# Designing a minibinder against a bacterial HTH cro/C1-type domain-containing protein

Target sequence: MSKPEQDKLRKQFTRKLAIHLRSVREEKGLTQEDLAFKAGINTAYYSHLERGVYSPTMFVIWKIAEALKIDLENFMKGFDY

Starting binder sequence: MTEEERKKFAEQALRFLKSMLRKNGLPELAEKLERRAKEKGEKREEFREEEAEEFFAEGMELFIAKLLQ

Predicted structure:
Amino acid sequence: MSKPEQDKLRKQFTRKLAIHLRSVREEKGLTQEDLAFKAGINTAYYSHLERGVYSPTMFVIWKIAEALKIDLENFMKGFDY
Amino acid sequence: MTEEERKKFAEQALRFLKSMLRKNGLPELAEKLERRAKEKGEKREEFREEEAEEFFAEGMELFIAKLLQ
């Protein structure tokens, strides 16, 4: 598998994850600032996650899920991967 | 980050990665990840944040490779 093809798939995954993050946050009625604060992450960084600019680490995803009081597996259950 | 939080993160990350790999037709890789985690426990090493990140990165690379087949 070529490096450009791998990069394309990573970008697709990152975008799908960004859409999923936004969907779950909005379902809970939280602003980006509220969720970032609860998760202990920088608000600007969180904003970039929802825009698909950064690919978060597993640890960051877990902190967001914990802030929403959802375990990681259930948080990712609605995510189509 | 407390020791309890680290254990919780590592446990949830491993469970998710195994589920992802099994769902996408890679059960042998899910078993490999489980064996690696078990080996660390047998050496009385806790599954750590850095190791969970390594497992996640490895799982993501394998998942991406599967999608390109």

All structures and binding outcomes here are computed predictions, with no affinity measurements behind them.

## 1. Q12→M

The binder's Q12, in helix 1, lies against target W62, D71 and L72, and hydrogen-bonds to W62 and the backbone of L72. With methionine here, the design is predicted to bind far more weakly than the starting sequence, which remains the current lead. No reliable bound arrangement emerges. Methionine has a similar reach but no amide, so losing the hydrogen bonds is the likely cause.

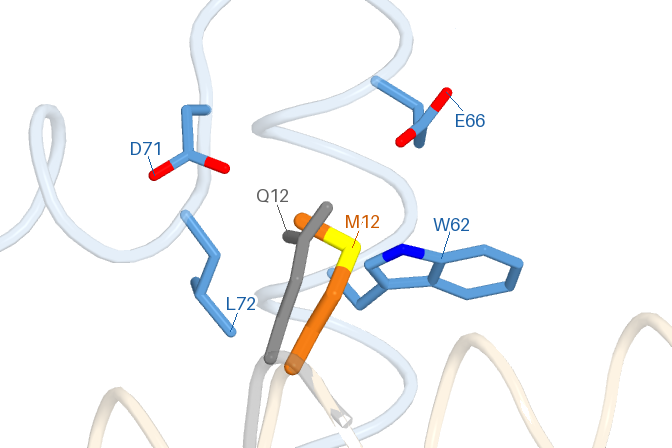
Q12→M beside target W62, E66, D71 and L72, with the old side chain in gray, the new one in orange and target residues in blue. Here and below, any dashes link polar atoms that lie close in one sampled model; some don't hold up in repeat predictions, and the text doesn't count them.

## 2. Q12→L

Leucine now replaces the same glutamine that links target W62 to the L72 backbone. The variant underperforms badly in silico and is set aside. Again the complex cannot be modelled with confidence, suggesting that nonpolar bulk cannot stand in for the amide.

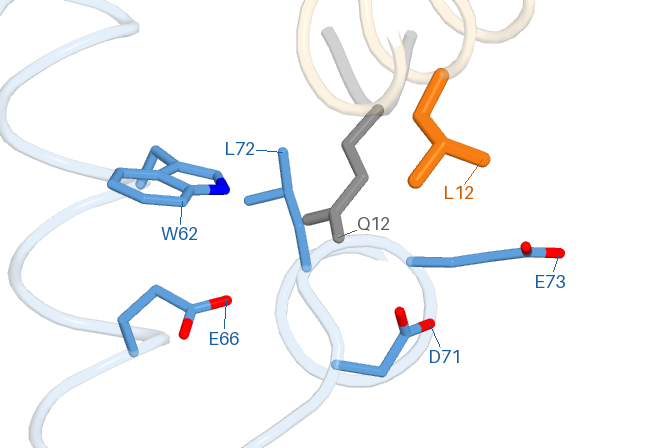
Q12→L with target W62, E66, D71, L72 and E73.

## 3. L29→A

The binder's L29 sits in helix 2 and makes no lasting contact with the target. Predicted binding is essentially unchanged by alanine, and the current lead keeps leucine. A29 also stays clear of the target, which probably explains the indifference.

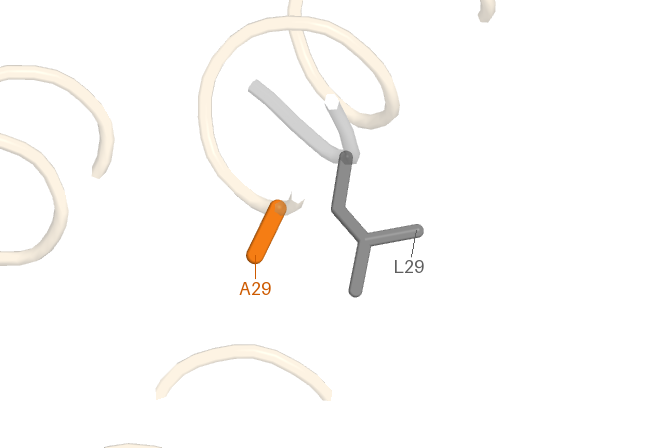
L29→A, with no target residue near enough to be drawn.

## 4. F9→P

In binder helix 1, F9 rests against target M58, F59 and W62. Proline is predicted to impair binding severely and is not kept. The model finds no dependable pose. Proline removes an aromatic ring from a hydrophobic patch and also lacks the backbone NH that a helix uses, so either change could be responsible.

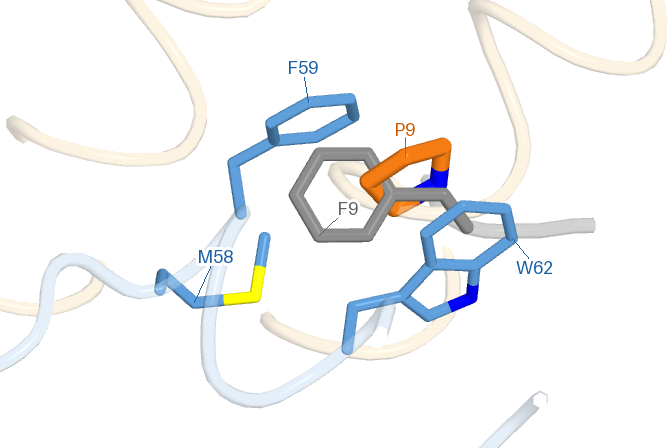
F9→P with target M58, F59 and W62.

## 5. I64→E

The binder's I64, in helix 3, touches target M1, L9 and R10. With glutamate the design performs about as well in silico, and the current lead stands. E64 holds no steady contact, and binder E61 loses its salt bridge to target R10, while binder K23 gains contact with target Y81. The gain may offset the losses, or this edge of the interface may contribute little in this design.

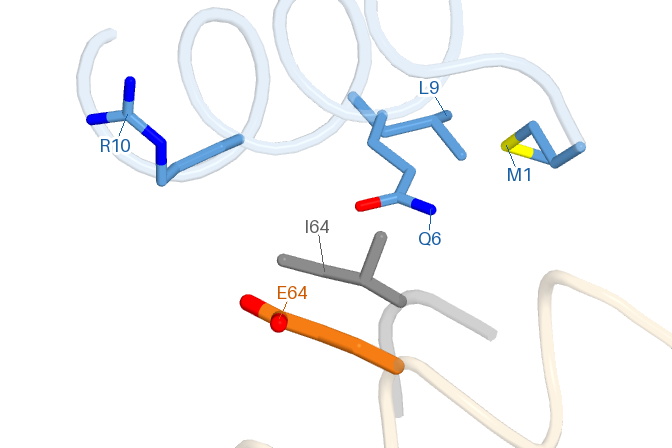
I64→E with target M1, Q6, L9 and R10.

## 6. E49→V

E49, also in binder helix 3, leans on target F59. Valine leaves predicted binding much as it was and is not adopted. V49 still touches F59, so the contact apparently has no need of a charge.

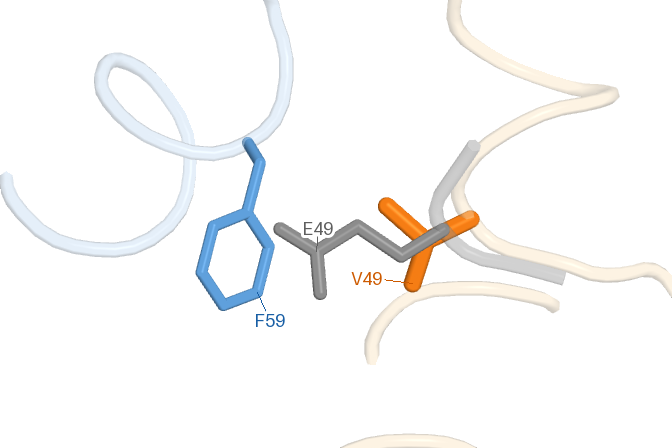
E49→V with target F59.

## 7. F9→V

This step puts valine in place of the binder ring that meets target M58, F59 and W62. The design is predicted to bind much more weakly, so F9 stays. As with proline, no trustworthy complex results. Since valine is hydrophobic and keeps its backbone NH, the shared problem is probably the loss of a large, flat side chain.

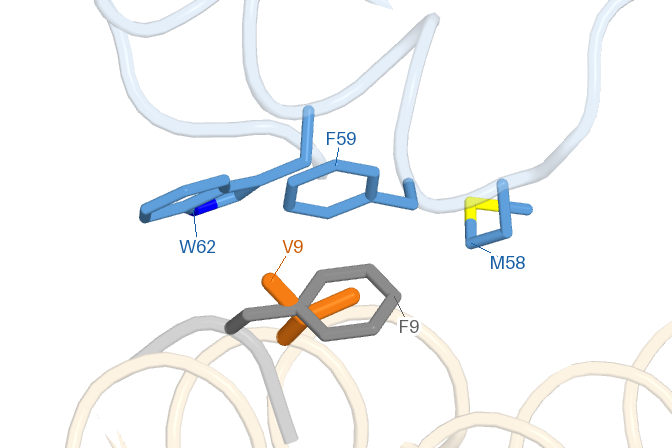
F9→V with target M58, F59 and W62.

## 8. M20→F

Further along binder helix 1, M20 contacts target Y81. The phenylalanine variant outperforms the starting design by a wide margin in silico and becomes the current lead. F20 reaches target F79 as well as Y81, although binder F16 loses touch with Y81 and binder E49 with target F59. A rigid ring plausibly fits these aromatic residues at the end of the target chain better than flexible methionine does.

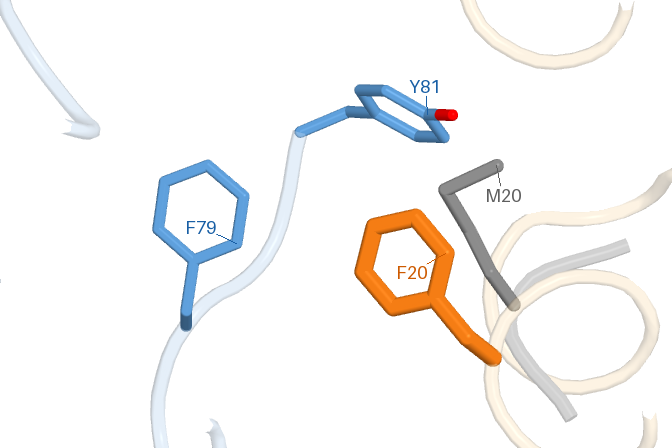
M20→F with target F79 and Y81.

## 9. I64→L

In the current lead, binder I64 lies against target Q6, L9 and R10. Its isomer leucine is predicted to impair binding and is dropped. L64 keeps L9 and R10 but misses Q6, and binder F20 slips off target F79. A small shift in how the binder sits may be involved, but the contacts do not explain why leucine costs something when glutamate was tolerated in the starting design.

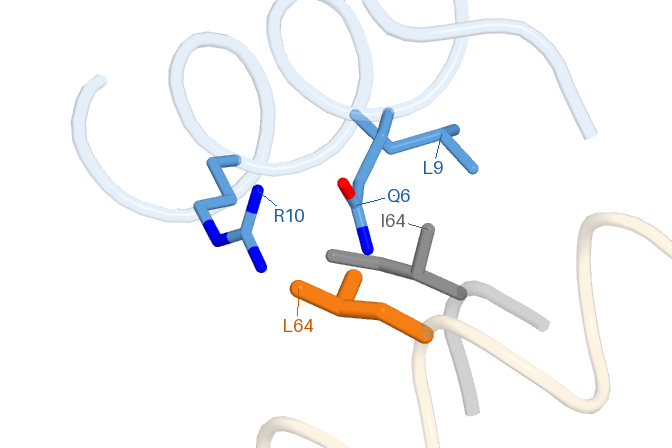
I64→L with target Q6, L9 and R10.

## 10. L68→N

Near the end of binder helix 3, L68 meets target M1, Q6 and L9. Asparagine underperforms in silico, leaving the current lead in place. N68 retains M1 and L9 but loses Q6. A polar amide is probably a poorer partner than leucine for those hydrophobic neighbours.

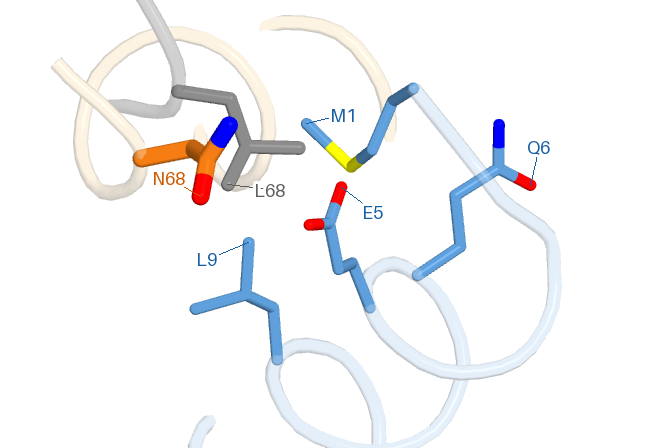
L68→N with target M1, E5, Q6 and L9.

## 11. A13→G

A13, in binder helix 1, only grazes target M58 and L72. Predicted binding is far weaker with glycine, and alanine is retained. G13 grazes the same residues. Elsewhere, binder E49 and F56 gain contact with target F59 and I61 respectively, and binder I64 loses target Q6. These shifts hardly account for so large an effect; glycine's flexibility may instead unsettle the helix that presents F9 and Q12.

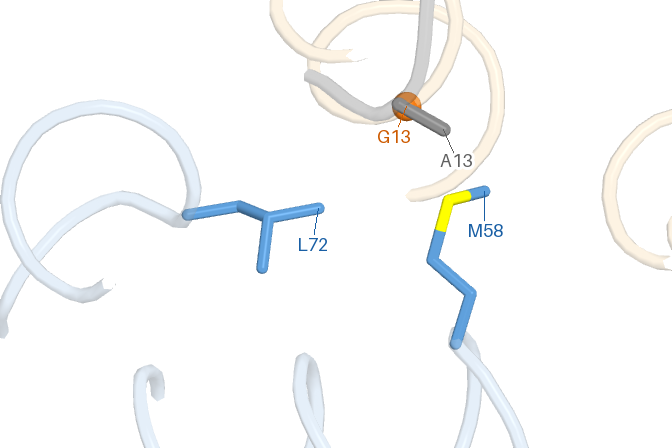
A13→G with target M58 and L72.

## 12. F16→D

The binder's F16 extends from helix 1 to target M58, L72, E73 and M76. Aspartate is predicted to impair binding greatly and is discarded. No bound pose is modelled with confidence. A carboxylate would be poorly solvated among these mostly nonpolar residues and may also be repelled by E73.

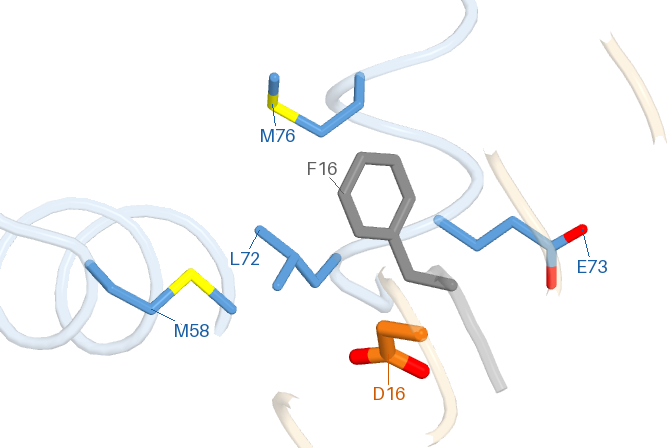
F16→D with target M58, L72, E73 and M76.

## 13. E53→I

From binder helix 3, E53 contacts target T57 and M58 and hydrogen-bonds to the backbone of M58 and F59. Isoleucine underperforms heavily in silico, so glutamate stays. I53 makes no persistent contact. Binder F20 and I64 lose target F79 and Q6 respectively, while binder M1 picks up target W62. The carboxylate probably caps exposed backbone NH groups at the start of a target helix, which a hydrocarbon cannot do.

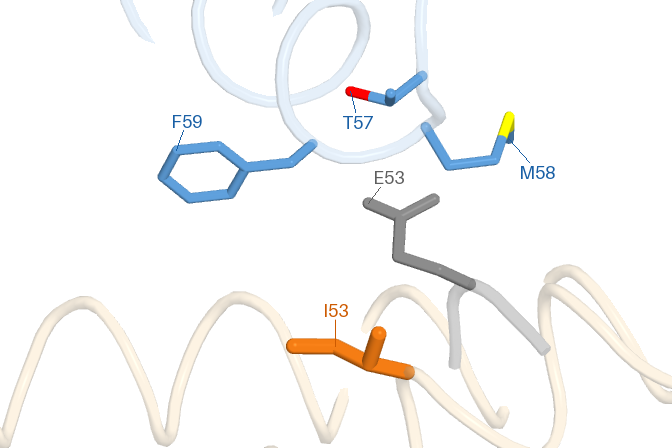
E53→I with target T57, M58 and F59.

## 14. M60→T

M60, in binder helix 3, touches target F13 and Y81, and its backbone hydrogen-bonds to Y81. Threonine makes no appreciable difference to predicted binding and is not carried forward. T60 keeps only F13. The salt bridge from binder R15 to target E73 also disappears, as do the contacts of binder F20 with target F79 and binder I64 with target Q6. The contacts leave it unclear why these losses cost so little.

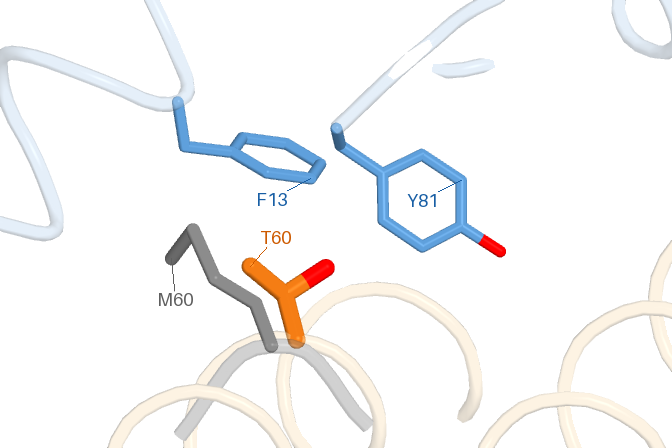
M60→T with target F13 and Y81.

## 15. L17→Y

L17, in binder helix 1, touches target M58. With tyrosine the design is predicted to bind much more weakly, and the current lead is unchanged. Y17 still reaches M58, but binder F16, F20 and I64 lose target E73, F79 and Q6 respectively. Such scattered losses suggest that the larger side chain disturbs the binder's own packing or its seating on the target.

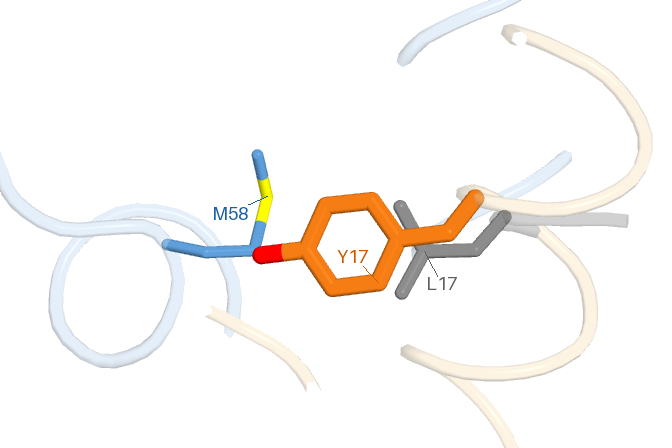
L17→Y with target M58.

## 16. Q12→R

In the current lead, binder Q12 touches target W62 and D71 and still hydrogen-bonds to W62 and the L72 backbone. Arginine underperforms by a large margin in silico and is rejected. The model again settles on no reliable complex, despite the acidic target residues nearby. Taken with methionine and leucine, this points to a need for glutamine's size and its ability both to donate and to accept hydrogen bonds.

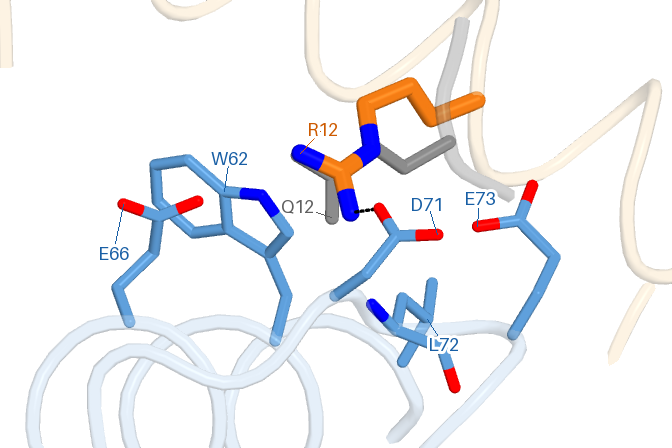
Q12→R with target W62, E66, D71, L72 and E73.

## 17. F16→T

Threonine takes the place of the binder ring that spans target M58, L72, E73 and M76. The substitution is predicted to impair binding and is not kept. T16 loses M58 but holds the others and hydrogen-bonds to the E73 backbone. Binder S19 gains a hydrogen bond to E73, and binder E49 regains target F59. Binder Q12 trades target D71 for L72, and binder E5 leaves target W62. The new hydrogen bonds may not repay the cost of a polar, β-branched residue in a helix facing a largely nonpolar patch.

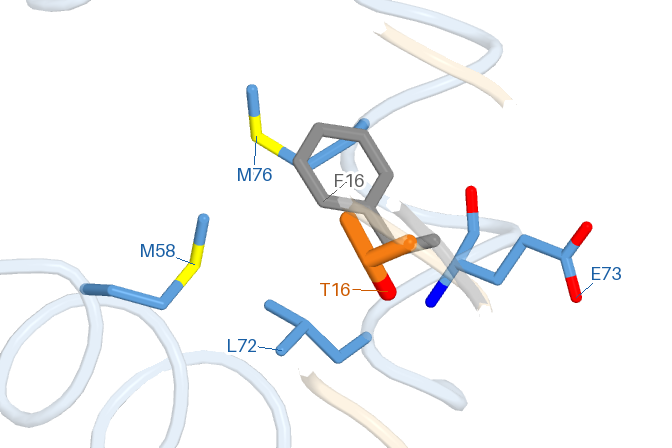
F16→T with target M58, L72, E73 and M76.

## 18. M60→R

This step returns to binder M60, which lies against target F13 and Y81 with a backbone hydrogen bond to the latter. Arginine is predicted to improve binding greatly, and the variant, which also carries F20, becomes the current lead. R60 preserves methionine's contacts, though its charge sits close to the like charge of target R10. Binder L26 gains target Y81 and binder E49 regains target F59. Binder L17 and E53 lose their packing against target M58, and E53 loses its bond to the F59 backbone. Arginine's long chain and flat cationic head may suit the aromatic rings, but the contacts alone do not explain the size of the gain.

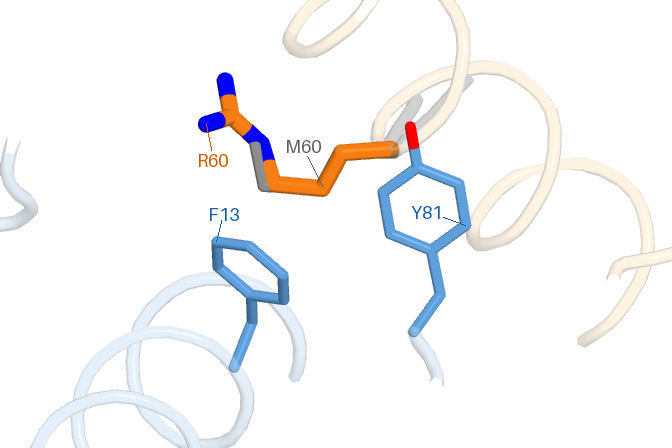
M60→R with target F13 and Y81.

## 19. F16→A

With R60 in place, binder F16 still contacts target M58, L72, E73 and M76. The alanine variant is on a par with the current lead in silico and is not adopted. A16 touches only L72 and E73, while binder Q12, R15 and L17 gain packing against target L72, E73 and M58 respectively. Q12 loses target D71, and binder L68 loses target E5. Neighbours may compensate for the missing ring. Aspartate and threonine may therefore have suffered from polarity or poor helix propensity more than small size, although they were tried before R60 was present.

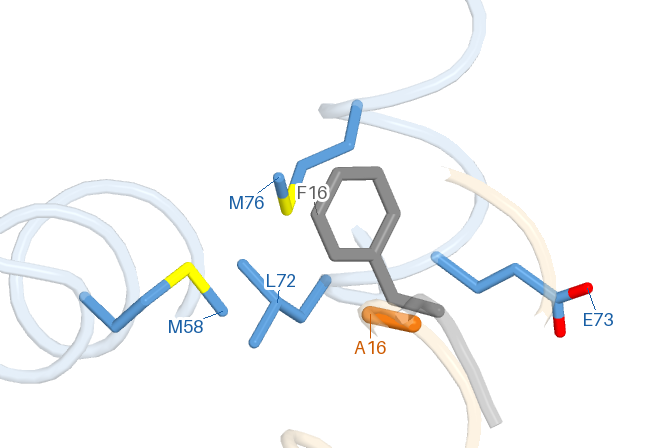
F16→A with target M58, L72, E73 and M76.

## What this target wants from a binder

The best design overall carries M20→F + M60→R and is predicted to bind far more tightly than the starting design, with a confidently modelled interface.

Final binder sequence: MTEEERKKFAEQALRFLKSFLRKNGLPELAEKLERRAKEKGEKREEFREEEAEEFFAEGRELFIAKLLQ

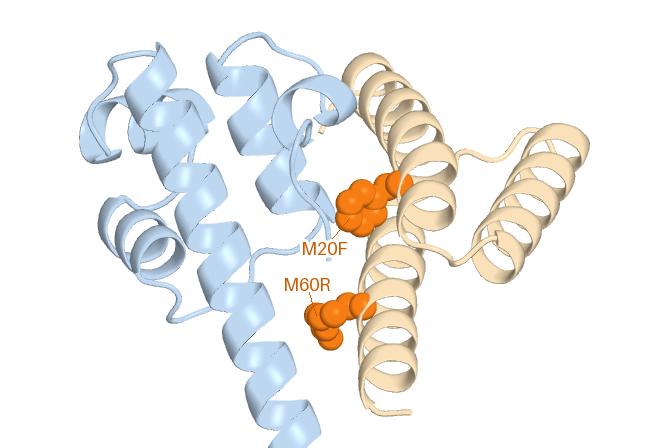
The final complex, with the target in pale blue, the binder in pale orange and the side chains that differ from the start as orange spheres.

The predictions favor a large aromatic residue at binder position 9, against target M58, F59 and W62. They favor precise polar partners nearby: glutamine at 12 for target W62 and the L72 backbone, and glutamate at 53 for the backbone at target M58. Around target Y81, they prefer phenylalanine at 20, which also reaches F79, and arginine at 60, which also meets F13. At the edge formed by target Q6 and L9, they prefer isoleucine to leucine at 64 and leucine to asparagine at 68.

Binder positions 29 and 49 appear tolerant, and position 16 accepts alanine in the final design. The predictions argue against proline or valine at 9, nonpolar or cationic replacements at 12, glycine at 13, aspartate or threonine at 16, tyrosine at 17 and a hydrocarbon side chain at 53.